The target was a bacterial DUF1905 domain-containing protein: MNPNYSLARFTAILQKSTEKRGWTYVIWPESASFFGTRARVKVRASAEGEVFEGSFMPLGDGNHKLPLKGNFLELIEKEVGDQVSISILERLDTGPTCDIS

The starting antibody Fv, numbered sequentially along each chain, was: VH: QVHLQQSGAELMKPGASVKISCKATGYPFKFHYLEWVKQRPGHGLEWLGEIYAFDGDSHYNEKFKGKATFTTDTSSNTAYMQLSSLTSEDSAVYYCSRTDDEESFLYWGQGTSVTVSS VL: DIVMTQATPSIPVTPGESVSISCRSNKSLKDKGGVDQLYWFLQRPGQSPRLLIFRASNLVSGVPDRFSGSGSGTAFTLRISRVEAADVGIYFCLQALDGTDTFGAGTKLELK

All the structures and binding outcomes here were computed, not measured.

## Step 1: Heavy 28, 32 and 55

The binder bearing heavy P28→H, H32→Y and D55→N was predicted to stick better than the starting design. In CDR-H1, H28 and Y32 both gained hydrogen bonds to target E74, a helix residue whose carboxylate suits such donors. N55, in CDR-H2, made no lasting contact. Their effects were inseparable, and all three entered the baseline.

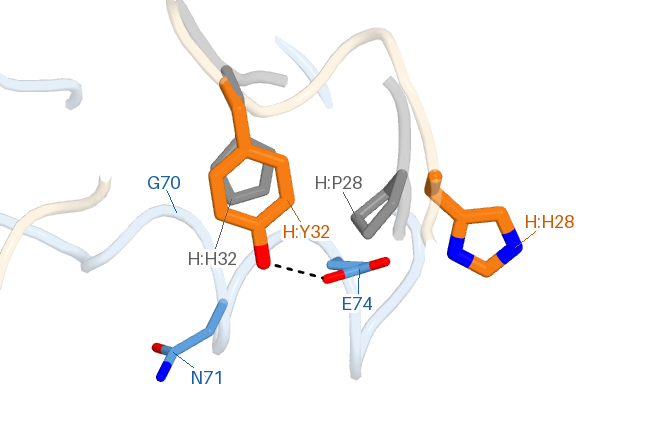
Heavy P28→H and H32→Y near target G70, N71 and E74, with old side chains overlaid in gray, new ones orange and the target blue. The close-ups each come from a single predicted structure, whose polar contacts are dashed; a bond that most other predictions lack is treated as absent in the text.

## Step 2: Heavy 35 and 54

Relative to the baseline, heavy E35→K with F54→M was predicted to bind far worse. Heavy E35 had formed a salt bridge with target R21, while heavy F54 lay against target E79 and V80. Lysine might repel that arginine, but the model gave no reliable structure to check.

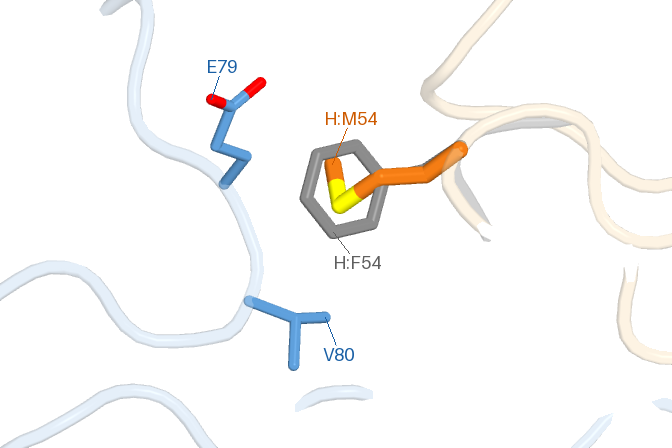
Heavy F54→M, overlaid on the earlier pose beside target E79 and V80.

## Step 3: Light 97 and 101

With light L97→D and D101→W, the modelled association deteriorated sharply. In CDR-L3, L97's backbone had hydrogen-bonded to target K20, and D101 had paired with target K20 and R21. Tryptophan cannot form those salt bridges, though the variant's placement was too uncertain to confirm a cause.

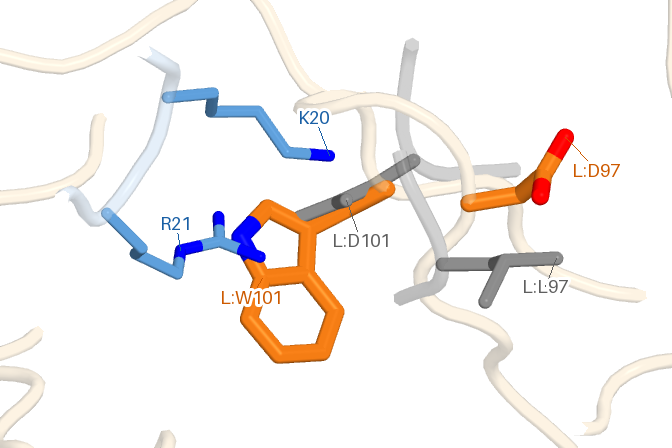
Light L97→D and D101→W, overlaid on the earlier pose beside target K20 and R21.

## Step 4: Heavy 31 and 57

When the binder took on heavy F31→Y and D57→L, its predicted engagement was enhanced. Tyrosine kept most of the ring's packing around target L73, E74 and E79, and added a hydrogen bond to the backbone of target K78. In CDR-H2, leucine reached target T18, where aspartate had lacked a stable partner. Either could have helped, and both were carried forward.

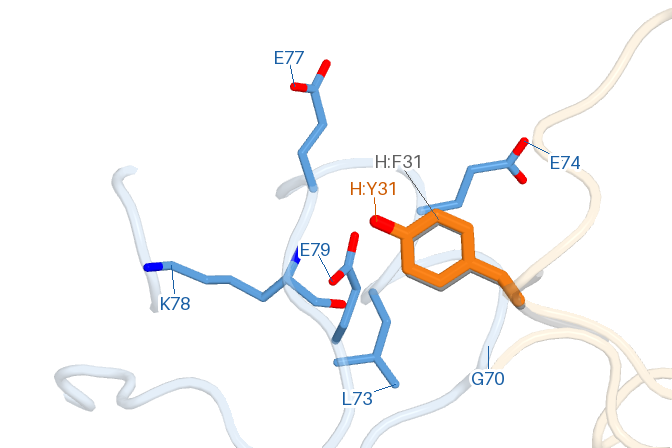
Heavy F31→Y among target L73, E74, K78 and E79.

## Step 5: Heavy 28 and light 33

Next came heavy H28→L with light G33→E, which roughly matched the baseline in computed binding. Leucine kept the backbone hydrogen bond to target E74 but lost the side-chain one. The CDR-L1 glutamate gained a salt bridge to target R40 and touched target M57. Gain and loss may have cancelled, and the baseline stood.

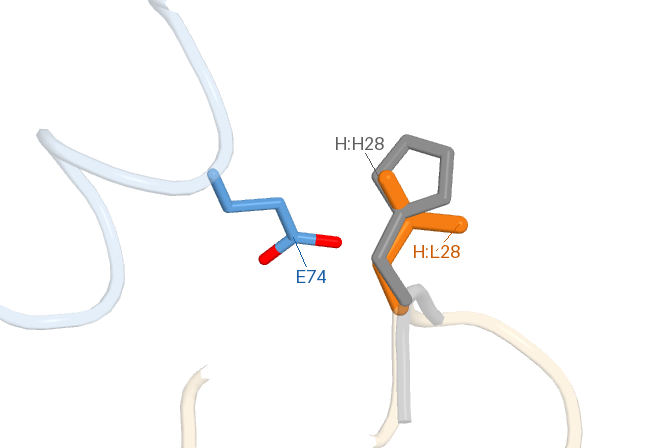
Heavy H28→L beside target E74.

## Step 6: Heavy 31 and 104

The binder bearing heavy Y31→L and S104→R was predicted to stick less well than the baseline. Leucine lost the packing and hydrogen bond at target K78. In CDR-H3, the new arginine brought a positive charge close to target R21. Both were plausible costs.

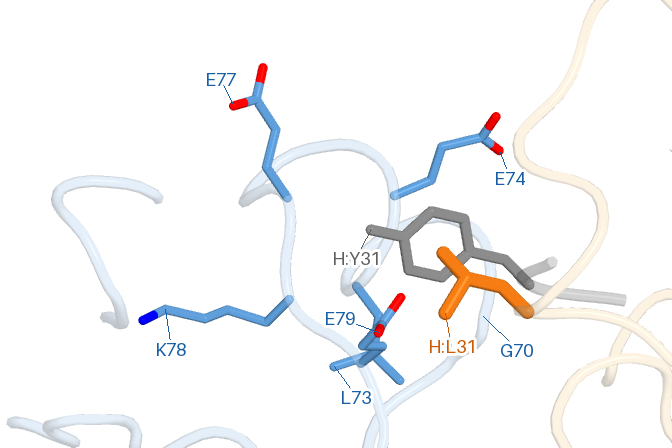
Heavy Y31→L near target L73, E74, K78 and E79.

## Step 7: Heavy 31 and light 101

Against the baseline, heavy Y31→F with light D101→N was expected to bind much worse. Phenylalanine preserved the packing but had no hydroxyl for the backbone of target K78. The neutral asparagine gave up the salt bridges to target K20 and R21. That suggested a need for charge there, although neither mutation was tested alone.

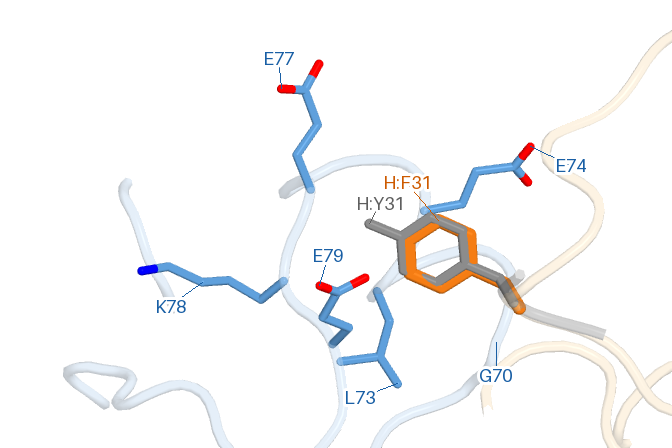
Heavy Y31→F facing target L73, E74, K78 and E79.

## Step 8: Heavy 31 and light 33

With heavy Y31→N and light G33→R, the computed association fell steeply. Asparagine hydrogen-bonded to the target backbone at K78 and V80 but no longer covered target L73 and E74, hinting that polar bonds could not replace a ring. The light-chain arginine merely grazed target W23.

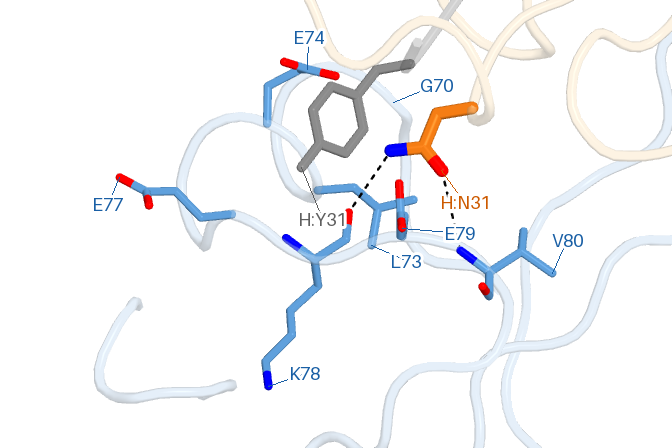
Heavy Y31→N with target L73, E74, K78, E79 and V80.

## Step 9: Heavy 33 and 52

Once the binder took on heavy Y33→A and Y52→L, its predicted engagement was severely impaired. Heavy Y33 had rested against target K16 and R21, hydrogen-bonding to K16 and the backbone of target G22. Alanine kept none of this, and the CDR-H2 leucine only brushed target K16. Stripping both rings from that lysine probably hurt.

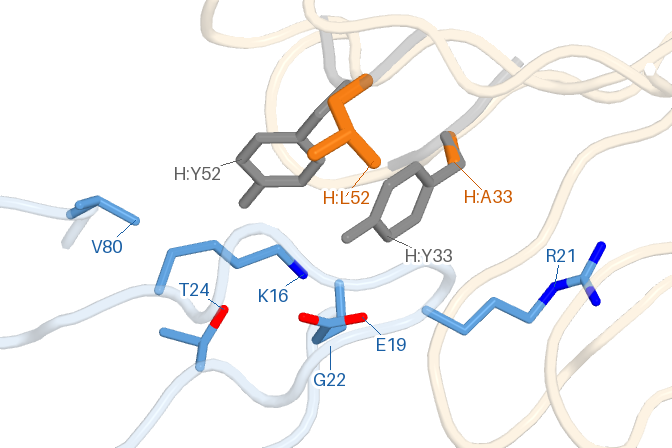
Heavy Y33→A and Y52→L around target K16, R21 and G22.

## Step 10: Heavy 32 and 104

Then came heavy Y32→L with S104→R, which fell far short of the baseline in modelled binding. Leucine touched target G70 but lost tyrosine's hold on target E74, and arginine again sat against target R21. A missing hydrogen bond and charge repulsion may both have contributed.

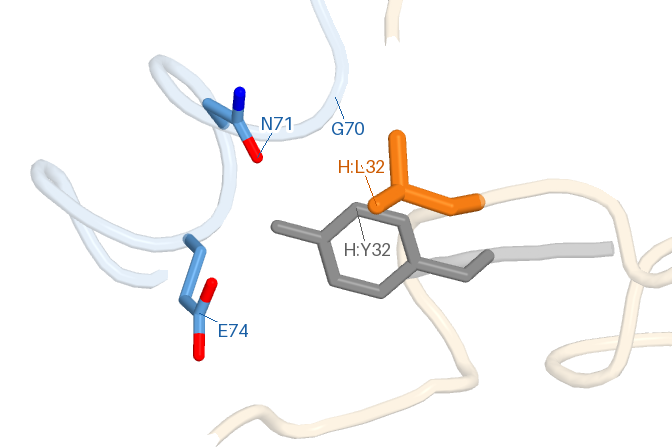
Heavy Y32→L near target G70, N71 and E74.

## Step 11: Heavy 32 and 33

The binder bearing heavy Y32→F and Y33→R was predicted to stick far more weakly than the baseline. Phenylalanine still lay against target E74 but could not hydrogen-bond to it. Arginine lost heavy Y33's hydrogen bonds and placed a positive charge near target K16 and R21, presumably an unfavorable setting.

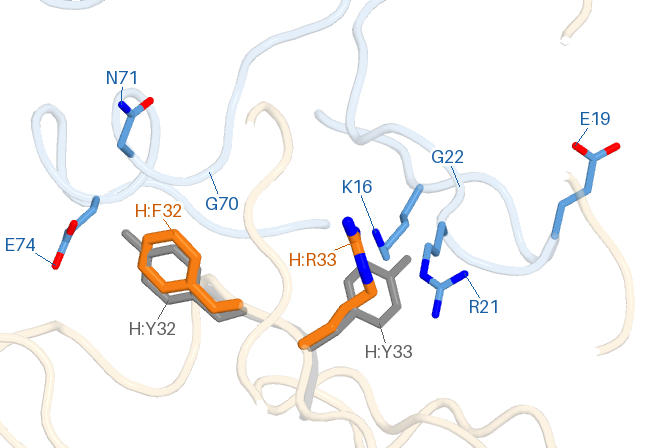
Heavy Y32→F and Y33→R with target K16, R21, G70 and E74.

## Step 12: Heavy 52, light 33 and 97

Relative to the baseline, heavy Y52→F with light G33→E and L97→V was predicted to bind better. Phenylalanine stayed against target K16, suggesting that the ring sufficed. Glutamate again reached target R40 and M57, this time with heavy H28 intact, while valine made no consistent contact. The gain belonged to the trio, and all joined the baseline.

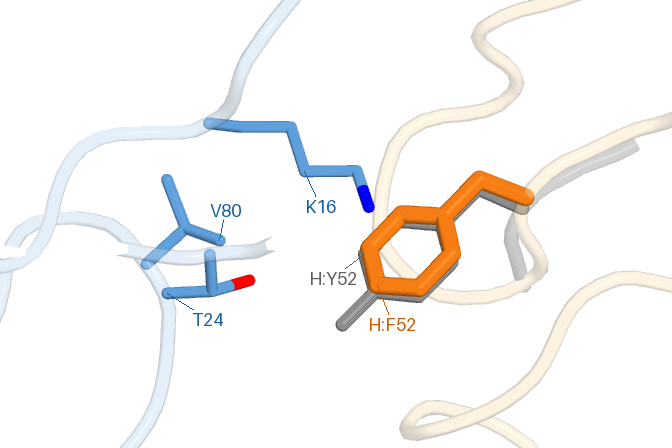
Heavy Y52→F near target K16, T24 and V80.

## Step 13: Heavy 57, 59 and 101

With heavy L57→D, H59→W and D101→W, the modelled association weakened. Heavy D57 lost the packing against target K16 and T18, and heavy W59 lost the hydrogen bond to T18's backbone. In CDR-H3, W101 added contacts with target P67 and L68, but neighboring heavy E102 lost its salt bridge to target K69. The extra packing apparently did not compensate.

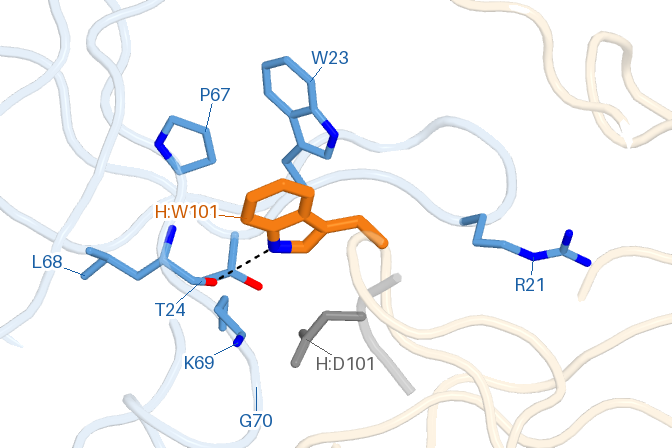
Heavy D101→W among target W23, P67, L68 and K69.

## Step 14: Heavy 29 and light 35

When the binder took on heavy F29→L and light V35→I, its predicted engagement improved, and both were kept. Neither position, in CDR-H1 and CDR-L1 respectively, steadily touched the target before or after, so direct contacts did not explain this. The loops may have resettled: heavy D100 now met target K69 and took over heavy D101's hydrogen bond to the backbone of target G70.

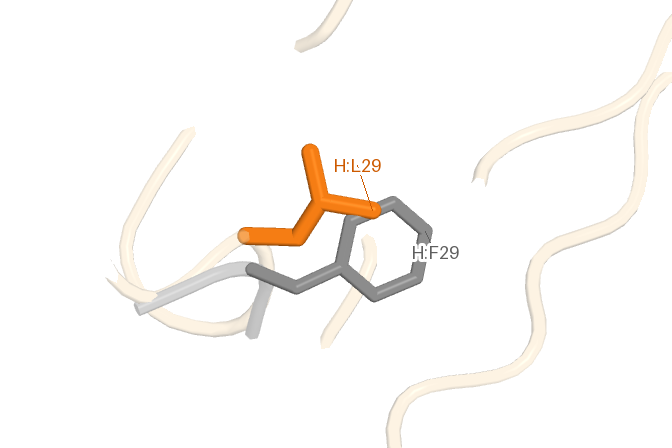
Heavy F29→L, with no target residue near enough to draw.

## Step 15: Heavy 30, 32 and 101

The binder carrying heavy K30→F, Y32→L and D101→N greatly underperformed the baseline in computed binding. Phenylalanine lost the salt bridge to target E79, and leucine no longer reached target G70, N71 or E74. Asparagine found target W23 and the backbone of target L68 but surrendered the salt bridge to target K69. Those losses probably outweighed the new contacts.

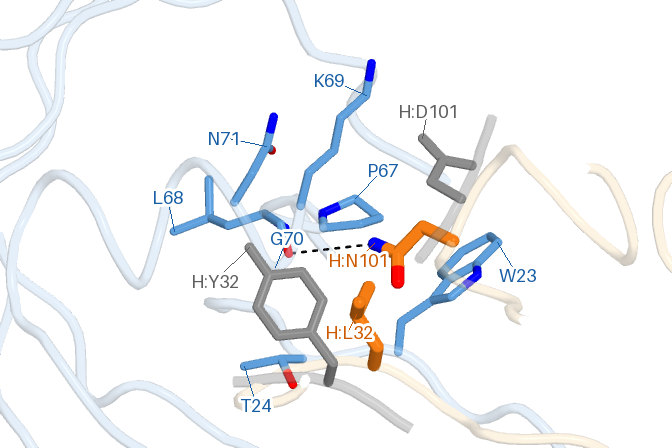
Heavy D101→N and Y32→L near target W23, L68, K69 and G70.

## What the target wanted

The best design combined steps 1, 4, 12 and 14. It had a confidently modelled interface and was predicted to bind far better than the start: VH: QVHLQQSGAELMKPGASVKISCKATGYHLKYYYLEWVKQRPGHGLEWLGEIFAFNGLSHYNEKFKGKATFTTDTSSNTAYMQLSSLTSEDSAVYYCSRTDDEESFLYWGQGTSVTVSS VL: DIVMTQATPSIPVTPGESVSISCRSNKSLKDKEGIDQLYWFLQRPGQSPRLLIFRASNLVSGVPDRFSGSGSGTAFTLRISRVEAADVGIYFCLQAVDGTDTFGAGTKLELK

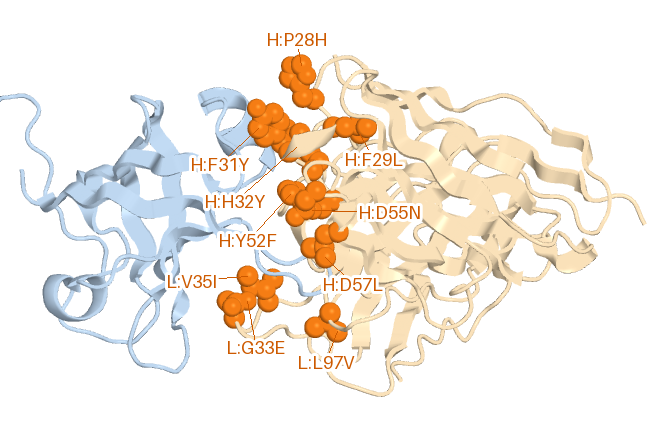
The final complex, with the target pale blue, the binder pale orange and mutated side chains as orange spheres.

Because mutations came in groups, the preferences at each position remained inferences. Around target K20 and R21, the predictions favored keeping the acids at heavy 35, heavy 50 and light 101. Beside target K16 and T18, they favored heavy Y33, an aromatic ring at heavy 52, and heavy L57 and H59.

Along target G70 to E79, they favored tyrosines at heavy 31 and 32, which combined packing with hydrogen bonding, and a lysine at heavy 30 opposite target E79. Acids at heavy 101 and 102 complemented target K69.

The predictions argued against adding positive charge near target K16 or R21, removing salt-bridging charges, and trading the rings at heavy 31, 32, 33 or 52 for nonaromatic side chains.